A binder for this site on prefoldin subunit 2 from Acanthoscelides obtectus faced a mixed chemical problem. Helices and strands presented nonpolar side chains, exposed backbone and charges of both signs close together, and covering such a surface takes water away from polar groups that then need new partners.

The target sequence was: MSSNPKKKAEILNAFQALRQEQRALSSKLSEIEQDLNEHKMVIDTLKNVNEDRRCFRLVGGILTERKVKDVLPALLTNQLKLIELIAKLNEQILKKGQEINEYREKHNINFVGLDTPKAEEPQAATPSEPRGNVLVS

The starting design was a 92-residue helical minibinder: QLLALIPSNGDINPREFFELMMLIAKELAKMTREERREARKEVTKILRALYKEMRKNGYFGDWDDDDEDDEVNVELFTFYVFKQARRIARQQ

Computed backbone of the complex, before any changes:
């Protein structure tokens, strides 16, 4: 149990930085998942029409006439890239969660004050109350 | 709210249509994920109306007039708008 207020504050700041990194990863994952869902919808539409049908492709800020057979492969390639990225982000989020839990356990950081009471309050809170799995700092 | 971006006379050429798509994408980029999802129907409706008007005014020449063709391109325009919106939001 740390009796040094400066060291306790440094530990809590580092913990919050880890949580911020995980939140950033989760936000990025959410945006990529939306992109994937949009790809799924348009791919399903294009798969069900004649491949020689005329359509538009956005290239370099210009809508250009193309055919479905030209647009669909590009969408499928991008869809595969998005799937791979999602898998990597999920792995990174899992690893960051494990890192957060290990840091919390190592420094006996308690969740009660960490639920969402947040933002402006907890940084200078009284640090002398260690508690079980979910406790205030 | 997005309706404020539409030209009042409805006469729009393809360049103006693309510019409007980009303006819509910029507005969407300011929204949350849930707000963008909820706005999708409205955006599609706007793009469909403008695209049909451009076709009626002859901007696309001898393209087929099949209703299915209209819907495929409207869906692609919608896809491009939302993809661009996510790209802009990612740059934040």
């Amino acid at each position: 149990m740390s009796s040094n207020p400066k060291k306790k504050a440094e530990i809590l700041n580092a913990f919050q930085a880890l949580r911020q990194e995980q939140r950033a990863l989760s936000s990025k994952l959410s945006e990529i998942e939306q992109d994937l869902n949009e790809h799924k919808m348009v791919i399903d539409t294009l798969k069900n029409v004649n491949e020689d049908r005329r359509c538009f492709r956005l290239v370099g800020g210009i809508l250009t006439e193309r055919k479905v057979k030209d647009v669909l492969p590009a969408l499928l390639t991008n869809q595969l890239k998005l799937i791979e990225l999602i898998a990597k982000l999920n792995e990174q989020i899992l690893k960051k969660g494990q890192e957060i839990n290990e840091y919390r356990e190592k420094h006996n950081i308690n969740f009660v004050g960490l639920d969402t009471p947040k933002a402006e309050e907890p940084q200078a809170a009284t640090p002398s109350e260690p508690r079980g799995n979910v406790l205030v700092s | 709210q997005l309706l404020a971006l539409i030209p009042s006379n409805g006469d729009i050429n393809p360049r103006e249509f693309f510019e409007l798509m980009m303006l819509i994408a910029k507005e969407l980029a300011k929204m949350t994920r849930e707000e963008r999802r909820e706005a999708r129907k409205e955006v599609t409706k706007i793009l469909r109306a403008l695209y049909k008007e451009m076709r009626k005014n002859g901007y696309f020449g001898d393209w087929d007039d099949d209703d299915e063709d209209d819907e495929v391109n409207v869906e692609l325009f919608t896809f491009y708008v939302f993809k661009q919106a996510r790209r802009i939001a990612r740059q934040q």

Every structure and binding outcome described here was computed, not measured.

The first trial changed the binder's F to Y at position 60, D to Y at position 69 and Y to D at position 80. By the model's reckoning, this variant bound more strongly than the start, and it became the best design so far. In helix 3, Y80 had hydrogen-bonded to the backbone of target F56. D80 instead bonded to the backbone of target L58 and formed a salt bridge with target R57. The loop residue Y60 gained a backbone hydrogen bond to target R54, while position 69 lost its salt bridge to target R53. No single change could be given the credit.

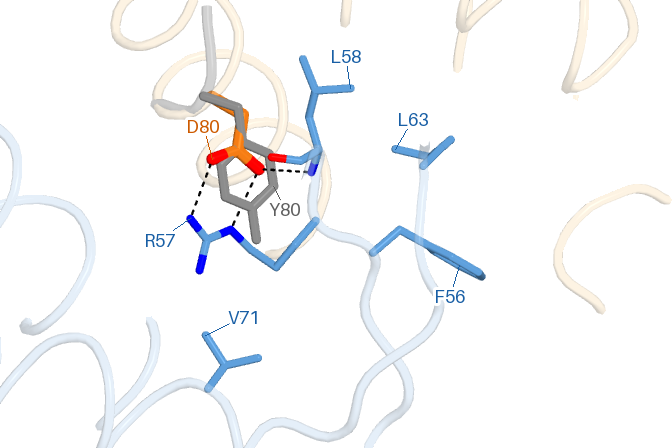
Y to D at position 80 near target F56, R57, L58 and L63, with the old side chain gray, the new one orange and target residues blue. The close-ups each come from a single predicted structure, whose polar contacts are dashed; some don't hold up in repeat predictions, and the text doesn't count them.

When D to F at position 80 was modeled, the complex was greatly destabilized. The phenyl ring found no lasting contact and could replace neither the salt bridge to target R57 nor the hydrogen bond to target L58.

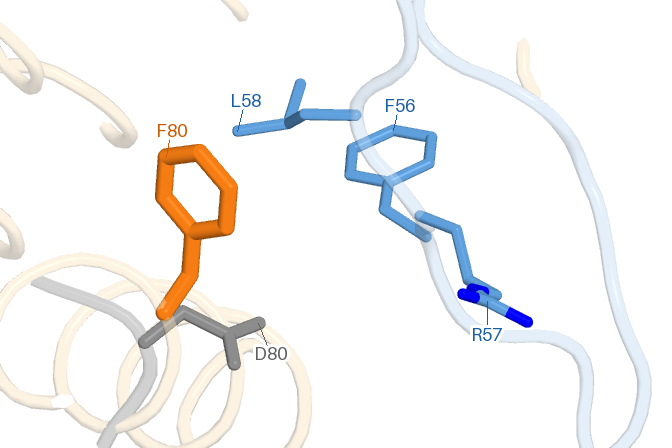
D to F at position 80, beside target F56, R57 and L58.

Engineered into the best design so far, R to L at position 40 roughly preserved predicted binding and was not kept. This helix 2 position lost its salt bridge to target E38, suggesting that the pair contributed little, although a new hydrogen bond from binder E75 to target T45 may have compensated.

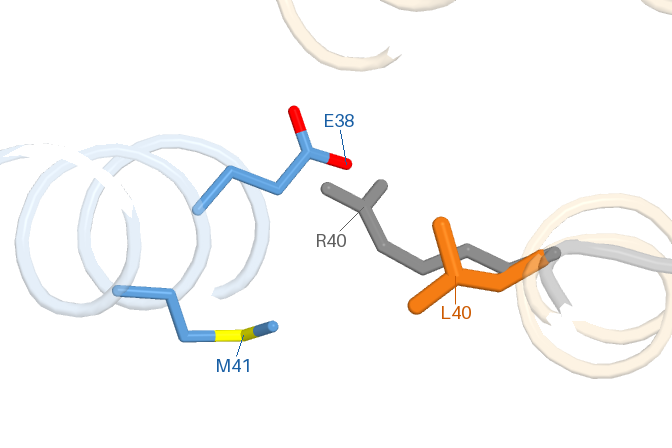
R to L at position 40, with target E38 and M41.

Under D to T at position 80, the computed interface became much weaker. Threonine still touched target L58 but made neither of aspartate's polar interactions. A small polar side chain was apparently not enough without the carboxylate.

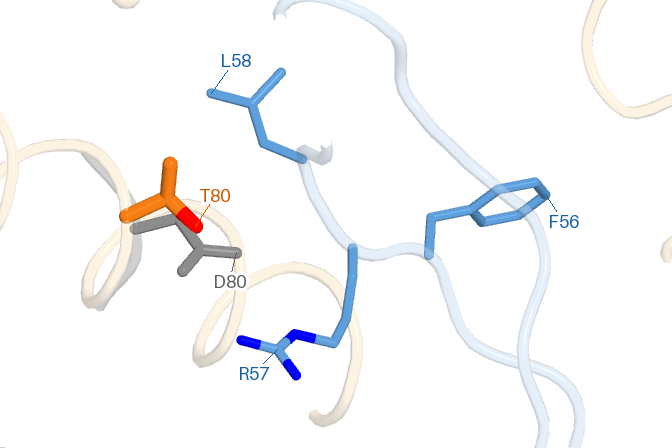
D to T at position 80, beside target F56, R57 and L58.

As a variant of the best design so far, D to M at position 80 was predicted to be a far weaker binder. It could not be placed reliably on the target, so no contacts could be read. The result nevertheless fitted a need for negative charge beside target R57, and D80 stayed.

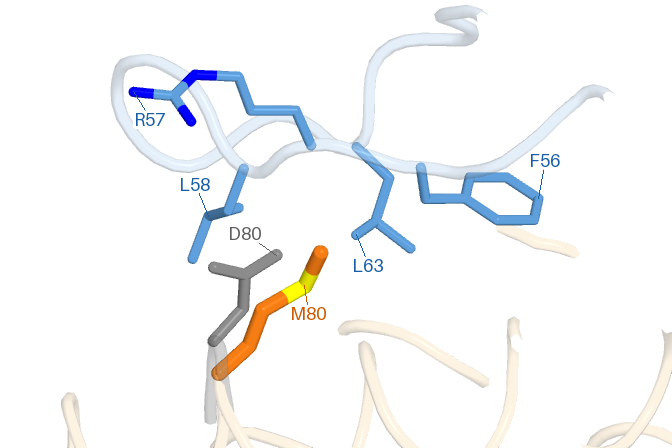
D to M at position 80, with target F56, R57, L58 and L63.

The next trial combined L to A at position 76, F to Y at position 77 and Q to M at position 84, all in helix 3. The model judged it far weaker than the best design so far. Binder L76 had nestled among target V42, L46, C55 and R57, whereas alanine only grazed the last two. Y77 gained a hydrogen bond to the backbone of target F56, M84 made no stable contact, and binder D80 lost its bond to the target backbone. An underfilled hydrophobic pocket was one plausible cause.

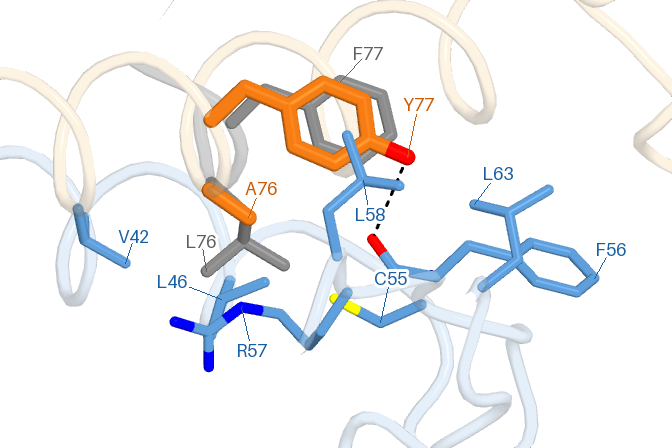
F to Y at position 77 and L to A at position 76, among target V42, L46, C55, F56 and R57.

When N to T at position 73, E to D at position 75 and F to H at position 79 were modeled together, the complex was strongly destabilized. T73 lacked asparagine's hydrogen bond to the backbone of target F56. Binder F79 had lain against target E38, H39, V42 and L75, but the more polar histidine kept only H39. Either loss could have mattered, while position 75 remained marginal.

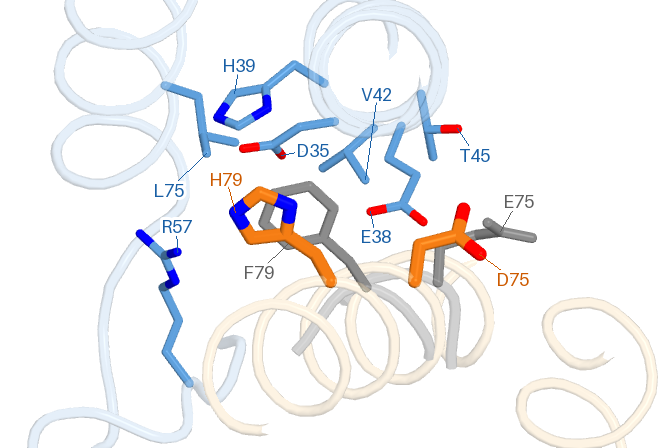
F to H at position 79 and E to D at position 75, facing target E38, H39, V42, T45 and L75.

Introduced alone, L to F at position 76 loosened predicted binding. The ring kept all of leucine's partners and also reached target V71 and L75, so the contacts did not explain the loss. The pocket may have suited a branched aliphatic group better than a larger, flat one.

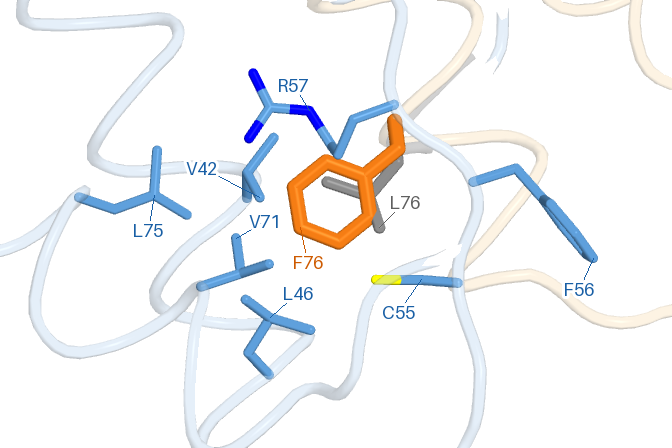
L to F at position 76, among target V42, L46, C55, V71 and L75.

With Q to V at position 84, the modeled interface became neither clearly stronger nor weaker, and glutamine was retained. Both side chains merely brushed target L58, as expected of a position on the rim.

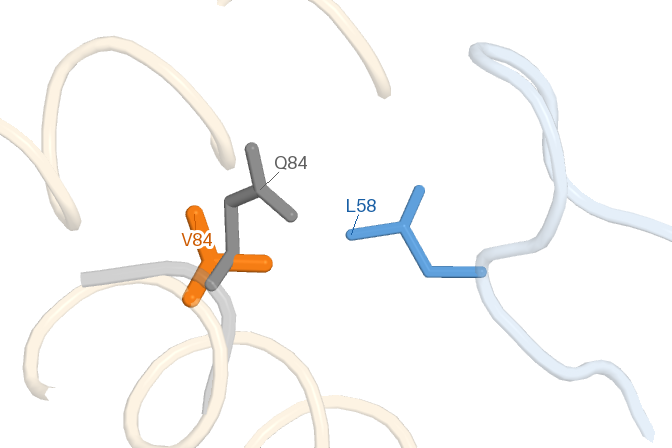
Q to V at position 84, near target L58.

The variant with R to E at position 40 was predicted to bind about as well as the best design so far and was not adopted. Reversing the charge removed the salt bridge to target E38, and binder E75 again bonded to target T45. As with leucine, the bridge appeared dispensable.

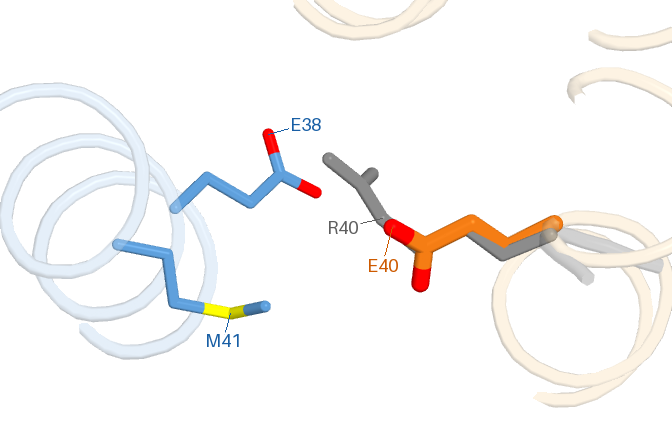
R to E at position 40, with target E38 and M41.

Another trial made M to W at position 21, Y to W at position 60 and F to L at position 79. By the model's reckoning, it gave a weaker binder. The tryptophans added packing, W21 against target L58 and W60 against target L63, but position 60 lost its backbone bond to target R54. L79, like histidine before it, held only target H39, hinting that phenylalanine's broad nonpolar face mattered.

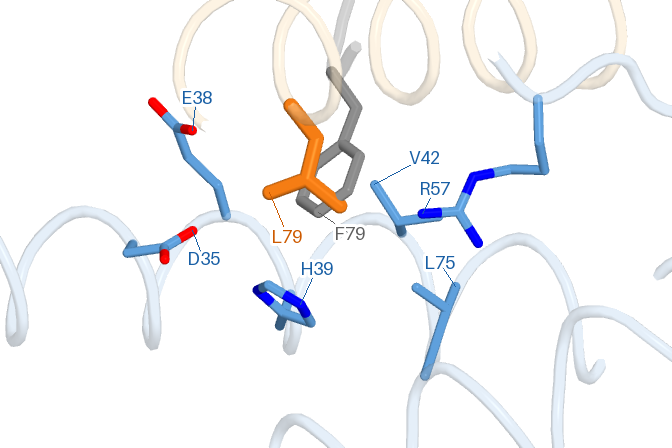
F to L at position 79, facing target E38, H39, V42 and L75.

When R to S at position 33, R to Q at position 37 and Y to D at position 69 were modeled, the complex was essentially unaffected, and none was kept. The two helix 2 arginines had only skimmed the target. Q37 now rested on target Q34 and D69 recovered its salt bridge to target R53, without evident net benefit.

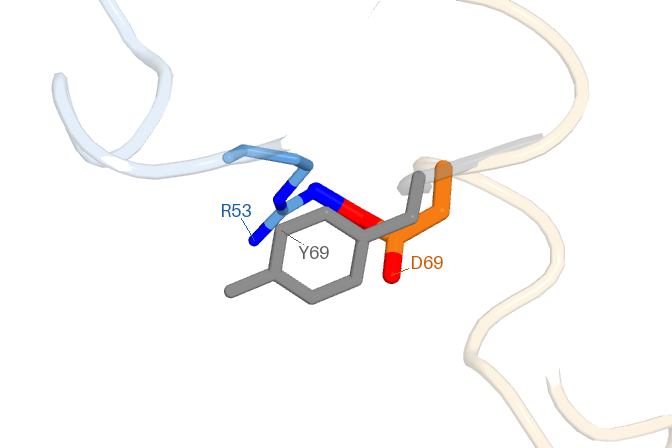
Y to D at position 69, beside target R53.

Built into the best design so far, Y to Q at position 69, E to D at position 75 and F to H at position 77 sharply loosened predicted binding. No trustworthy arrangement of the complex emerged. Binder F77 had lain against target F56 and L63, so a polar ring may have been costly there, but the cause could not be isolated.

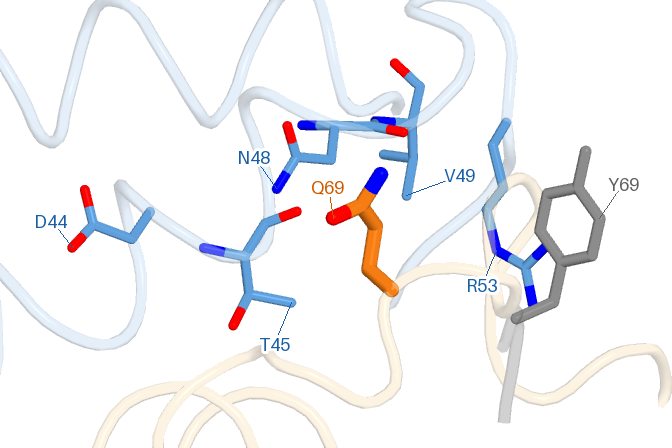
Y to Q at position 69, with the variant laid onto the earlier design's pose, near target N48, V49 and R53.

Under F to A at position 18, the computed interface became stronger, and the change was carried forward. In helix 1, phenylalanine had touched target L58, G61 and I62. Alanine kept only I62, but binder M21 now met target L58 and binder M22 met target G61. Removing the ring probably let these flexible methionines settle against the target.

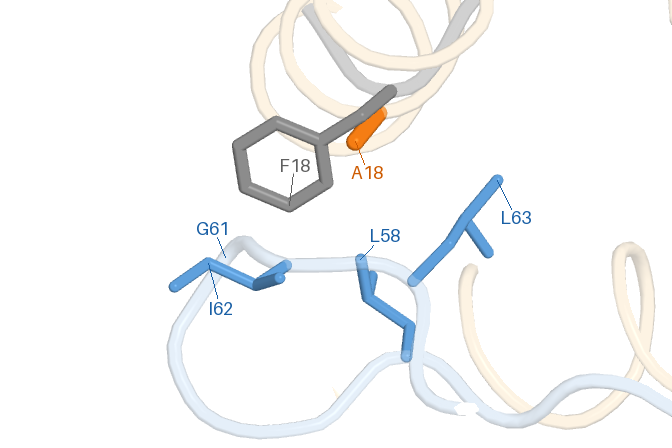
F to A at position 18, near target L58, G61, I62 and L63.

As a variant of that design, D to P at position 64, Y to Q at position 69 and D to E at position 70 was a stronger predicted binder, and all three changes were kept. Tyrosine had simply leaned on target R53, whereas Q69 hydrogen-bonded to it and to the backbone of target R54. P64 gave up a salt bridge to target R53 but may have stiffened the loop, where binder D62 now paired with target R54. E70 made no persistent contact, and binder N73 lost its bond to the target backbone. The gain could be assigned only to the combination.

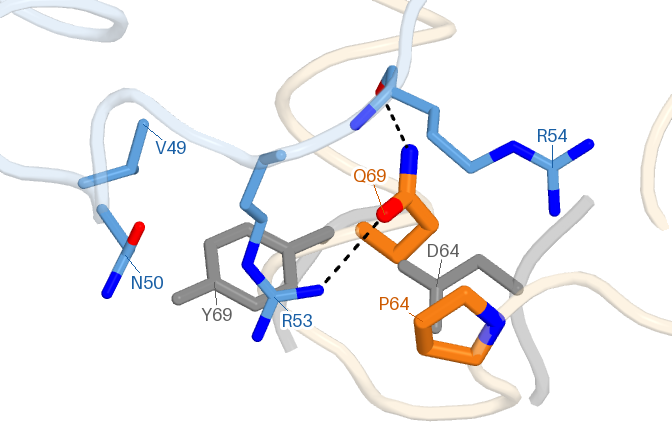
Y to Q at position 69 and D to P at position 64, near target V49, N50, R53 and R54.

A further trial made E to K at position 75, F to E at position 79 and R to L at position 90. The model rated it a weaker binder than the best design so far. K75 gained a hydrogen bond to target T45, but L90 lost arginine's salt bridge to target E31. E79 bonded to target H39 while abandoning the ring's other partners, and its charge may have been unwelcome near target E38.

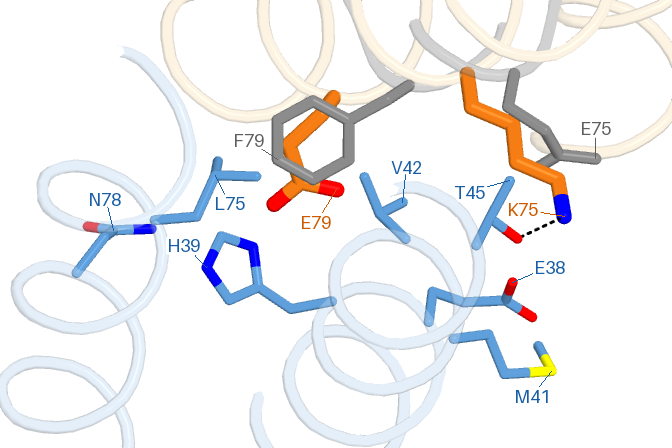
F to E at position 79 and E to K at position 75, facing target E38, H39, V42 and T45.

The best design overall carried A18, Y60, P64, Q69, E70 and D80. It had a confidently modeled interface and was predicted to bind far better than the start.

Its sequence was: QLLALIPSNGDINPREFAELMMLIAKELAKMTREERREARKEVTKILRALYKEMRKNGYYGDWPDDDEQEEVNVELFTFDVFKQARRIARQQ

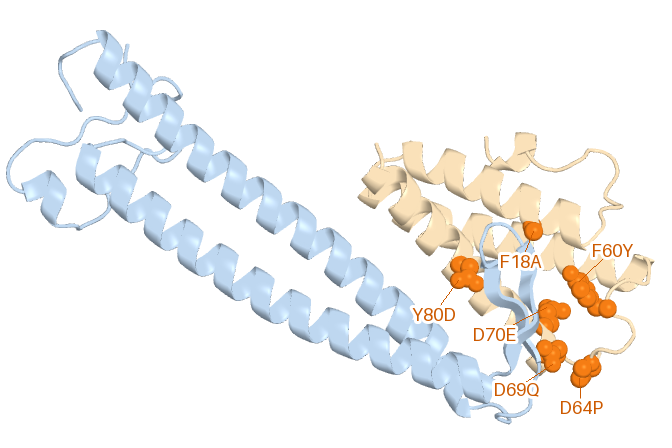
The whole final complex, with the target pale blue, the binder pale orange and side chains that differ from the start as orange spheres.

The predictions favored a binder that engaged this target mainly through helix 3. The clearest preference was for aspartate at position 80, facing target R57 and the backbone of L58, where phenylalanine, threonine and methionine all fared far worse. Leucine suited binder position 76 better than phenylalanine. Combined changes suggested, less directly, avoiding alanine there, keeping phenylalanine at positions 77 and 79, and offering target R53 and R54 hydrogen bonds from Q69 alongside a proline-containing loop. In helix 1, the predictions favored a small residue at position 18, next to methionines 21 and 22. Binder positions 40 and 84 tolerated the substitutions tried. The changes to avoid were those that removed the carboxylate at position 80 or altered the size or polarity of the nonpolar side chains beside it.